Antibody variants against the RelE toxin

RelE is the toxin of the bacterial RelEB toxin-antitoxin system, here from Pseudomonadota. The modelled site spanned an N-terminal helix, a C-terminal helix, and neighbouring strand and loop residues.

Target sequence: MLTVIETAMFRRYADAVWDDEERMEFVDFIAANPEAGDVIPGAAPLRKVRWAREGMGKRGGVRVIYFATLADGTVSLLIVYPKAKTEDLSPAFLRELRKMFKE

Starting antibody Fv: VH: QVQLQQWGAGLLKPSETLSLTCAVYGGSVSLQVWSWIRQPPGKGLEWIGEIELGRFKNYNPSLKSRVTMSVDTSKNQFSLKVSSVTAADTAVYFCARLGETTNFIVVWGKGTTVTVSS VL: QSVLTQPPSASGTPGQRVSISCSGSSSNSGFNKVWWYQQLPGTAPKLLIFSNNKRPSGVPDRFSGSKSGTSASLAISGLRSEDEADYYCAALDSSTFDKVFGTGTKVTVL

This is the structural model for those sequences.
Amino acid sequence: MLTVIETAMFRRYADAVWDDEERMEFVDFIAANPEAGDVIPGAAPLRKVRWAREGMGKRGGVRVIYFATLADGTVSLLIVYPKAKTEDLSPAFLRELRKMFKE
Amino acid sequence: QVQLQQWGAGLLKPSETLSLTCAVYGGSVSLQVWSWIRQPPGKGLEWIGEIELGRFKNYNPSLKSRVTMSVDTSKNQFSLKVSSVTAADTAVYFCARLGETTNFIVVWGKGTTVTVSS
Amino acid sequence: QSVLTQPPSASGTPGQRVSISCSGSSSNSGFNKVWWYQQLPGTAPKLLIFSNNKRPSGVPDRFSGSKSGTSASLAISGLRSEDEADYYCAALDSSTFDKVFGTGTKVTVL
């Protein structure tokens, strides 16, 4: 299992979409499955993974943007957002995330 | 210990652009989350938008087409512009900082009264 | 657009307990955490309660918050004349990420 690093941005948005139990379920999952998300074309090495709990009603699914640094044994969580906001994740936005957090 | 000082034109005509500036003391405009909130006379608070880490912007959808926020890192200031104002934009405008522990708005400026004449 | 609804007013005499409700516009509104603000006349709002029930340093313990399901509440025990103010709940909509303030409650001390 990898060590999960939550950025301040991720923590702020996670408070909006998850309670503490749901958040821990995701963290445990991605720590054990760092390559579960697809590499984002044009923004490598950033990955995007979909996450939803069955029976969530209007909460629906969320997407998490993250990357793994295998040499350091870490997974860095950058942002989580509801599925309805997918269009806000333009290629330019994702490249800015990569620059800010990977540099 | 963060202090905010805000200023801008207080009287506008319809169709003009509202422009307000907030100076940050005891903090960095590039490192935290900065926001604008307004309050029409005798009414409640309305979130306008925020800028995070000096670059990531999020705006109230009802205002998004008319709102621009920006940062001047050399002056440690952030700014609000609202285009095409009407009487409905008459309000007290507050700049603000989000708290890291509280994860919501904590430090408020004193407010700037903006009046849009008819 | 999500709305946080509060009663427009509440009142009490000194020493009494006053409670203010805050609820989403529908039973399925996605507000996980609620904040409370006090606004004294002619001033900027002040944070009273964060993350449902936590008090910042310097806020008296006679202010308390709670949340159950889609409804939240602020309680003021031992009401004082200085508590006469407008009170707002606030939240972040979990589906749109809009920051939303409640409609506001004017508390009058009789």

None of these antibodies was made or assayed; their structures and binding outcomes were all computed. Binder residues carry H: for the heavy chain or L: for the light, and unprefixed residues belong to RelE. Numbering runs sequentially along each chain rather than by an antibody scheme. Each variant was made from and compared with the baseline, the best design up to that point.

1. H:Asn103→Pro left computed binding about the same. In CDR-H3, asparagine had rested against Arg12 and hydrogen-bonded to Asp15. Proline gave up that bond and, in a shifted pose, lay against Arg12, Tyr13 and Ala16 of the N-terminal helix. Gains and losses apparently balanced, and the starting design remained the baseline.

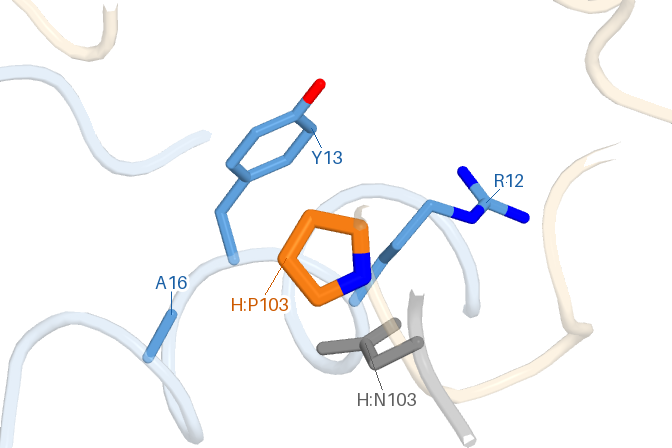
H:Asn103→Pro, with the old binder overlaid on the new pose, the old side chain gray, the new one orange, and target residues Arg12, Tyr13 and Ala16 blue. Dashes in these pictures mark polar contacts in a single prediction; the text counts only contacts that most of the models share.

2. H:Leu53→Met/H:Phe56→Tyr/L:Leu92→Val was expected to make little difference and was set aside. In CDR-H2, methionine kept Met100 and added Met9 and Phe93. Tyrosine retained Phe93 but left the rest of the C-terminal helix for Tyr13, Asp88 and Leu89, perhaps an even trade. In CDR-L3, valine touched Ala16 as leucine had.

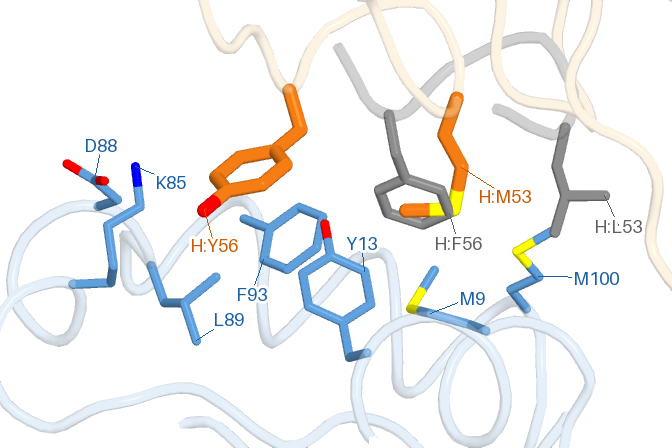
H:Leu53→Met/H:Phe56→Tyr with Met9, Tyr13, Leu89, Phe93 and Met100.

3. With L:Lys33→Arg/L:Phe97→Leu, computed binding went up, and both mutations were carried forward. In CDR-L1, arginine preserved lysine's salt bridge to Asp15 and also engaged Asp20 and the Trp18 backbone, despite approaching the like-charged Arg23. In CDR-L3, leucine kept Tyr13 and Pro82 from phenylalanine's wider footprint. Arginine's broad guanidinium group plausibly suited this acidic patch, but neither mutation was tried alone.

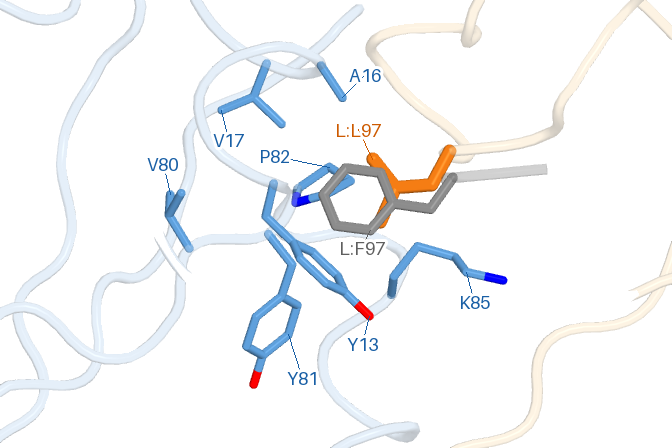
L:Phe97→Leu with Tyr13, Ala16, Val17, Tyr81 and Pro82.

4. L:Ser94→Trp/L:Leu97→Tyr was expected to be a weaker binder and was dropped. Serine in CDR-L3 had hydrogen-bonded to Arg59 and, through its backbone, to Arg53. Tryptophan instead pressed against Ala16, Val17, Arg53 and Pro82, while tyrosine added Lys85 to leucine's partners. The extra bulk may not have repaid the lost polar bonds.

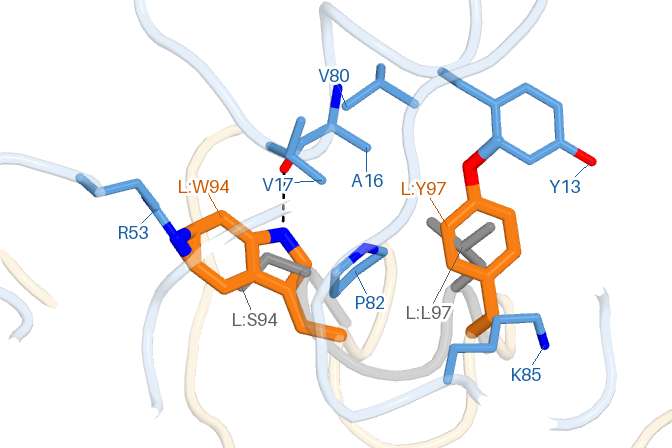
L:Ser94→Trp/L:Leu97→Tyr near Val17, Arg53, Pro82 and Lys85, with the old binder overlaid on the new pose.

5. H:Asn103→Pro, made on the current baseline, was expected to help and was retained. Proline exchanged the Asp15 hydrogen bond for packing and stayed against Arg12. Nearby, the H:Glu100 backbone bonded to Arg12 and H:Thr101 met Ala8, suggesting that the rigid ring organized the loop. The contrast with variant 1 implied that the benefit depended on the altered light chain.

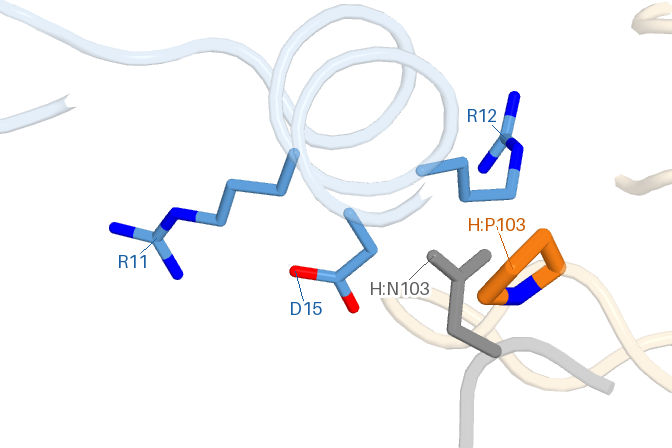
H:Asn103→Pro beside Arg11, Arg12 and Asp15.

6. Computed binding went down with H:Pro103→Val/L:Arg33→Lys, so the baseline stood. Valine touched Arg12 and Tyr13 but not Asp15, and the H:Glu100 backbone bond to Arg12 disappeared. Lysine held Asp15 but lost Asp20 and the Trp18 backbone. Either a looser loop or a smaller polar network could have been responsible.

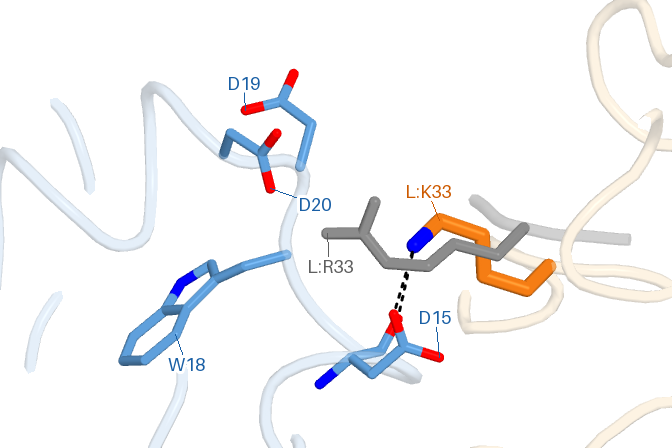
L:Arg33→Lys with Asp15, Trp18, Asp19 and Asp20.

7. H:Glu52→Thr was expected to hurt greatly and was discarded. This CDR-H2 glutamate had lain against Tyr13 and hydrogen-bonded to it; the shorter, neutral threonine touched Met9 instead. The salt bridge from H:Arg55 to Glu96 also vanished. Reach, charge or both probably mattered at this position.

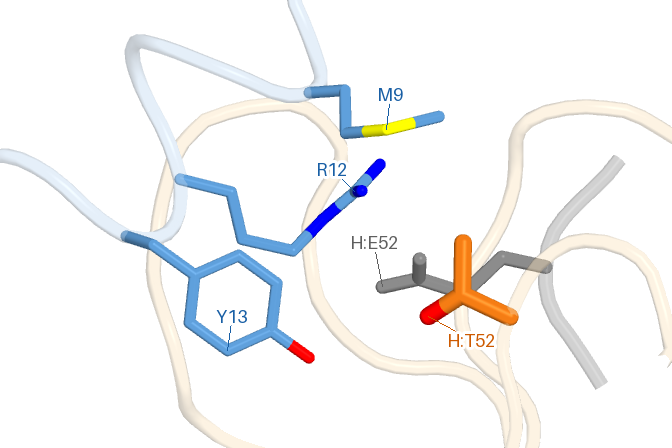
H:Glu52→Thr near Met9, Arg12 and Tyr13.

8. H:Asn58→Tyr/H:Glu100→Leu was expected to be a far weaker binder and was not kept. The CDR-H2 asparagine had only grazed Tyr13 and Tyr81, while the CDR-H3 glutamate had bonded to Arg12 through its backbone. The variant could not be placed reliably on RelE, so no new contacts were available to explain the loss.

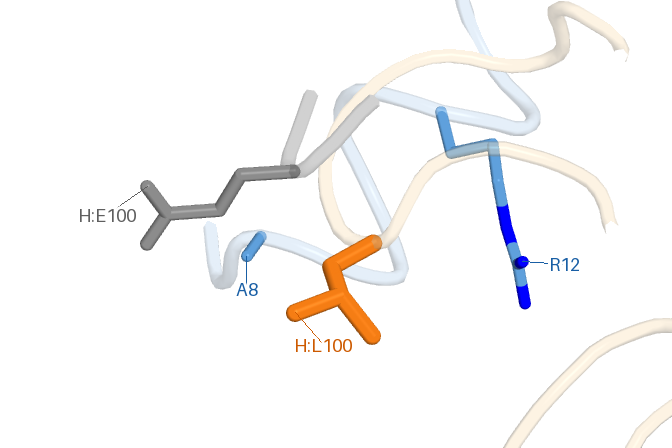
H:Glu100→Leu with Ala8 and Arg12.

9. H:Phe56→Trp/H:Thr102→Gln left computed binding essentially level, and the baseline unchanged. Tryptophan stayed on Phe93 but exchanged Met9, Glu96, Leu97 and Met100 for Tyr13, Ile79, Asp88 and Leu89. Glutamine in CDR-H3, like threonine, merely brushed Arg12. As in variant 2, the surface around Phe93 seemed to accept an aromatic ring in different placements.

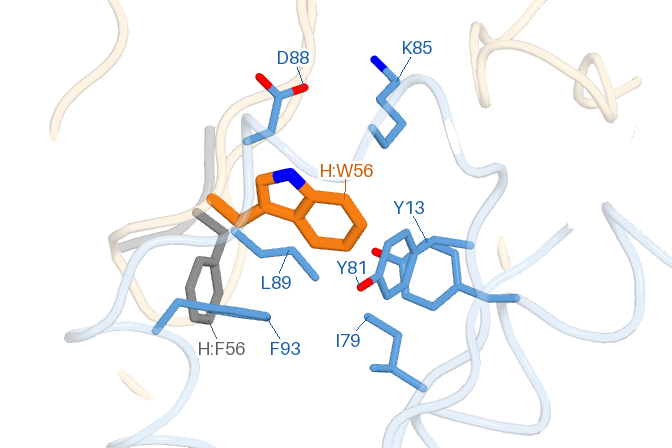
H:Phe56→Trp near Tyr13, Ile79, Leu89 and Phe93, with the old binder overlaid on the new pose.

10. With H:Leu53→Tyr/H:Phe56→Val/H:Gly99→Gln, computed binding went down sharply, and the variant was dropped. Leucine had touched Met100, phenylalanine had covered the patch around Phe93, and the CDR-H3 glycine had skimmed Arg12. No dependable pose emerged for the variant. Disturbed hydrophobic packing or crowding at the former glycine was conceivable, but the cause remained unresolved.

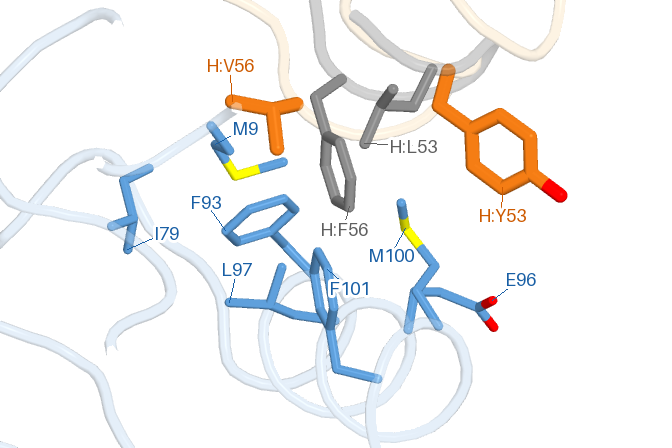
H:Leu53→Tyr/H:Phe56→Val with Met9, Phe93, Leu97 and Met100.

11. H:Pro103→Asp was expected to hurt severely, so proline stayed. Aspartate still touched Arg12 but put a negative charge beside Asp15, where proline had packed. The H:Glu100 backbone bond to Arg12 was lost, as were the contacts of H:Thr101 with Ala8 and Arg11. Repulsion and the loss of proline's rigidity probably unsettled the loop.

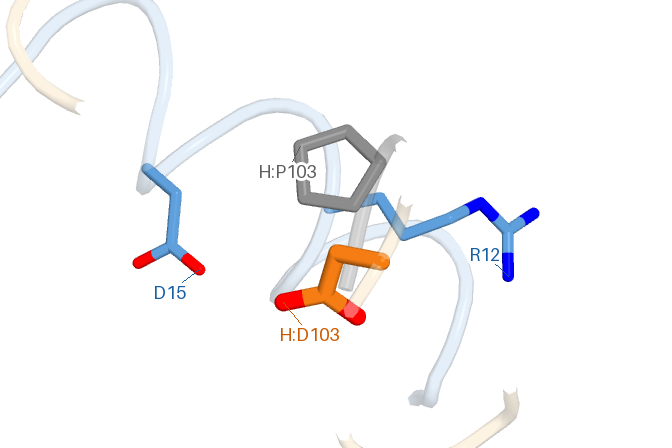
H:Pro103→Asp beside Arg12 and Asp15.

12. H:Phe56→Ile/L:Arg33→His was expected to bind about as well as the baseline and was not adopted. Isoleucine kept only Phe93 among phenylalanine's partners. Histidine replaced the salt bridges to Asp15 and Asp20 with hydrogen bonds and avoided the like-charge approach to Arg23. Reaching both aspartates may have mattered more than carrying a full charge.

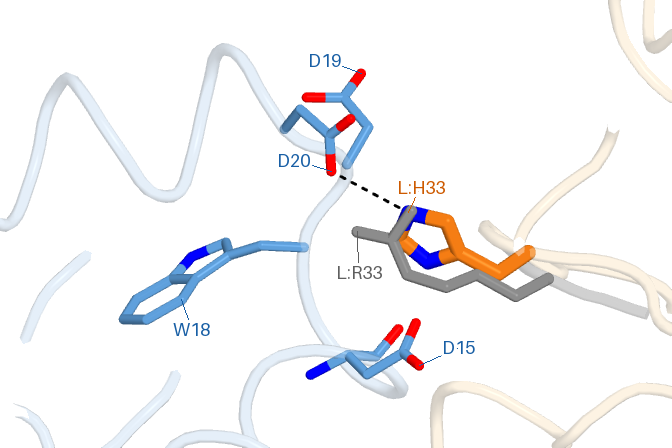
L:Arg33→His with Asp15, Trp18, Asp19 and Asp20.

13. H:Val33→Ala/H:Arg55→Glu was expected to be a stronger binder and became the baseline. Alanine in CDR-H1 largely withdrew from Arg12, which valine had touched. In CDR-H2, arginine's Glu96 salt bridge and Met100 contact gave way to glutamate lying against Ala92 and Phe93, while H:Leu53 moved from Met100 onto Met9 and Phe93. The loop may have seated better, though the mutations' contributions could not be separated.

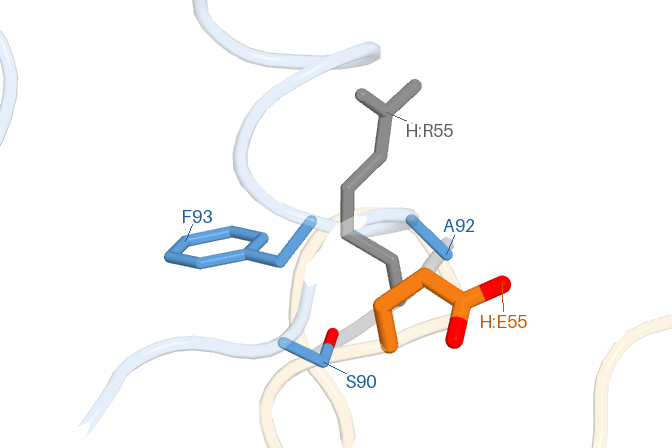
H:Arg55→Glu near Ser90, Ala92 and Phe93, with the old binder overlaid on the new pose.

14. H:Phe56→Ile/L:Leu92→Tyr was expected to hurt and was set aside. Phenylalanine now lay among Tyr13, Ile79, Tyr81, Leu89 and Phe93. Isoleucine reached only Phe93, and the H:Lys57 backbone lost its bond to Lys85. Tyrosine kept leucine's Ala16 contact. Since isoleucine had been tolerated in variant 12, the ring may have mattered more in this background, or tyrosine may have fitted poorly.

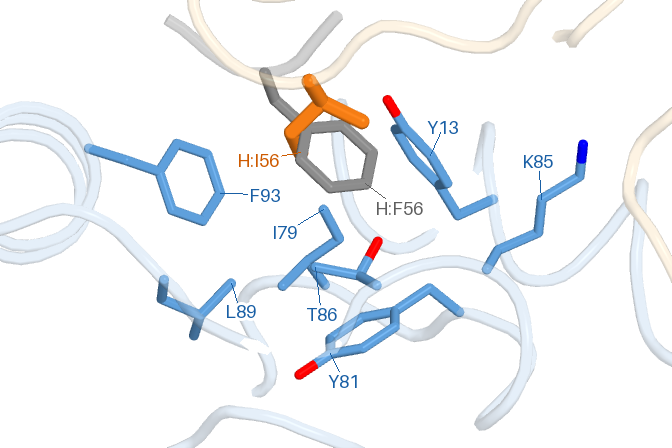
H:Phe56→Ile among Tyr13, Ile79, Tyr81, Leu89 and Phe93.

15. With H:Thr102→Lys/L:Leu92→Ala/L:Ser95→Asn, computed binding went up, and all three mutations were kept. Lysine formed a salt bridge with Asp15, whereas threonine had only skirted Arg12. In CDR-L3, alanine eased away from Ala16, and asparagine replaced serine's glancing contacts with a hydrogen bond to Arg53 and packing against Arg59. The added polar contacts were a plausible, unproven source of the gain.

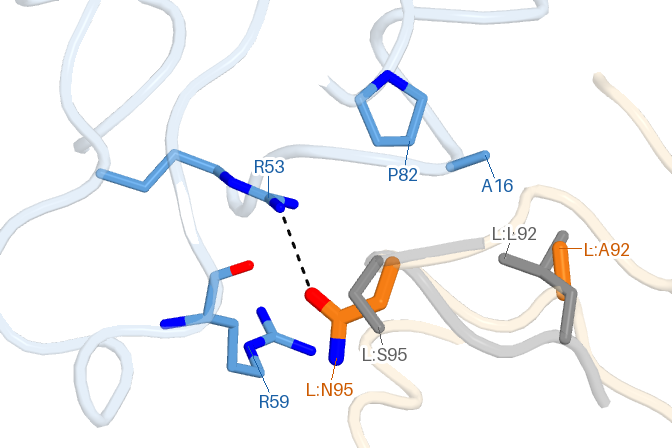
L:Leu92→Ala/L:Ser95→Asn with Ala16, Arg53, Arg59 and Pro82.

16. The reversion L:Asn95→Ser scarcely changed computed binding, and the baseline kept asparagine. Serine lost the Arg53 hydrogen bond and made only faint contact with Arg59. Those interactions therefore seemed dispensable, pointing to H:Lys102, L:Ala92 or both as the source of the preceding gain.

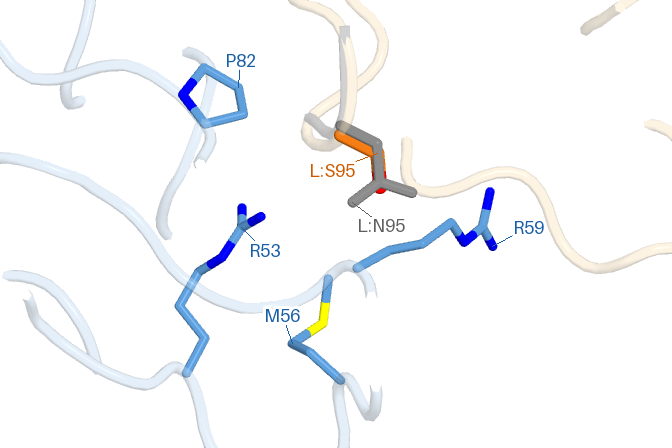
L:Asn95→Ser near Arg53, Met56, Arg59 and Pro82.

17. H:Glu52→Gln was expected to be a weaker binder and was not retained. Glutamine preserved the packing against Met9 and Tyr13 and the Tyr13 hydrogen bond, but the salt bridge that glutamate now made with Arg12 became a hydrogen bond. Because these side chains are nearly the same shape, the lost charge was the likely cause.

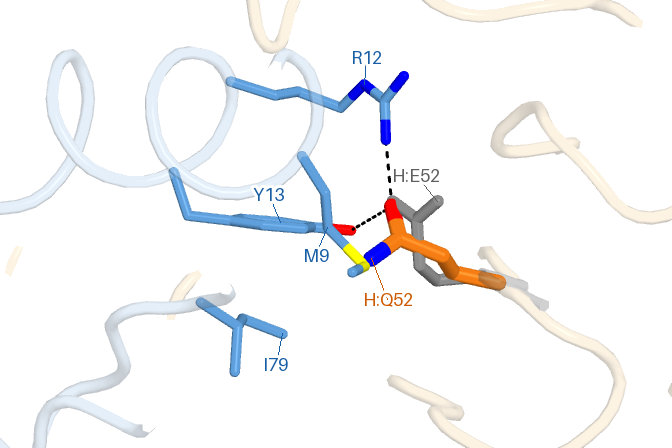
H:Glu52→Gln with Met9, Arg12, Tyr13 and Ile79.

The best design overall was variant 15, which also carried the mutations of variants 3, 5 and 13. It was expected to be a far stronger binder than the start, and its interface was modelled with confidence.

Final sequence: VH: QVQLQQWGAGLLKPSETLSLTCAVYGGSVSLQAWSWIRQPPGKGLEWIGEIELGEFKNYNPSLKSRVTMSVDTSKNQFSLKVSSVTAADTAVYFCARLGETKPFIVVWGKGTTVTVSS VL: QSVLTQPPSASGTPGQRVSISCSGSSSNSGFNRVWWYQQLPGTAPKLLIFSNNKRPSGVPDRFSGSKSGTSASLAISGLRSEDEADYYCAAADSNTLDKVFGTGTKVTVL

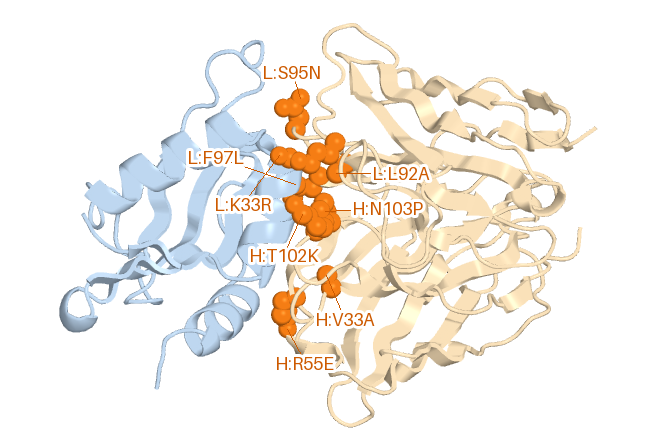
The whole final complex, with RelE pale blue, the binder pale orange, and side chains that differ from the start as orange spheres.

The predictions favored a binder that complemented the charges of RelE's N-terminal helix. The clearest preferences were for a long acidic side chain, H:Glu52, facing Arg12 and Tyr13, and, with the altered light chain, a rigid, uncharged H:Pro103 beside Asp15. Combined mutations also supported a hydrogen-bond donor spanning Asp15 and Asp20, such as L:Arg33, and the positive H:Lys102 near Asp15. Hydrophobic H:Leu53 and aromatic H:Phe56 covered the more tolerant surface around Phe93, while H:Ala33, H:Glu55, L:Ala92 and L:Leu97 accompanied predicted gains without being isolated.

The predictions disfavored shortening or neutralizing H:Glu52 and replacing H:Pro103 with an acid. Variants that added bulky aromatics to CDR-L3, or that altered H:Gly99 or H:Glu100, also had weaker computed binding, although each carried more than one mutation.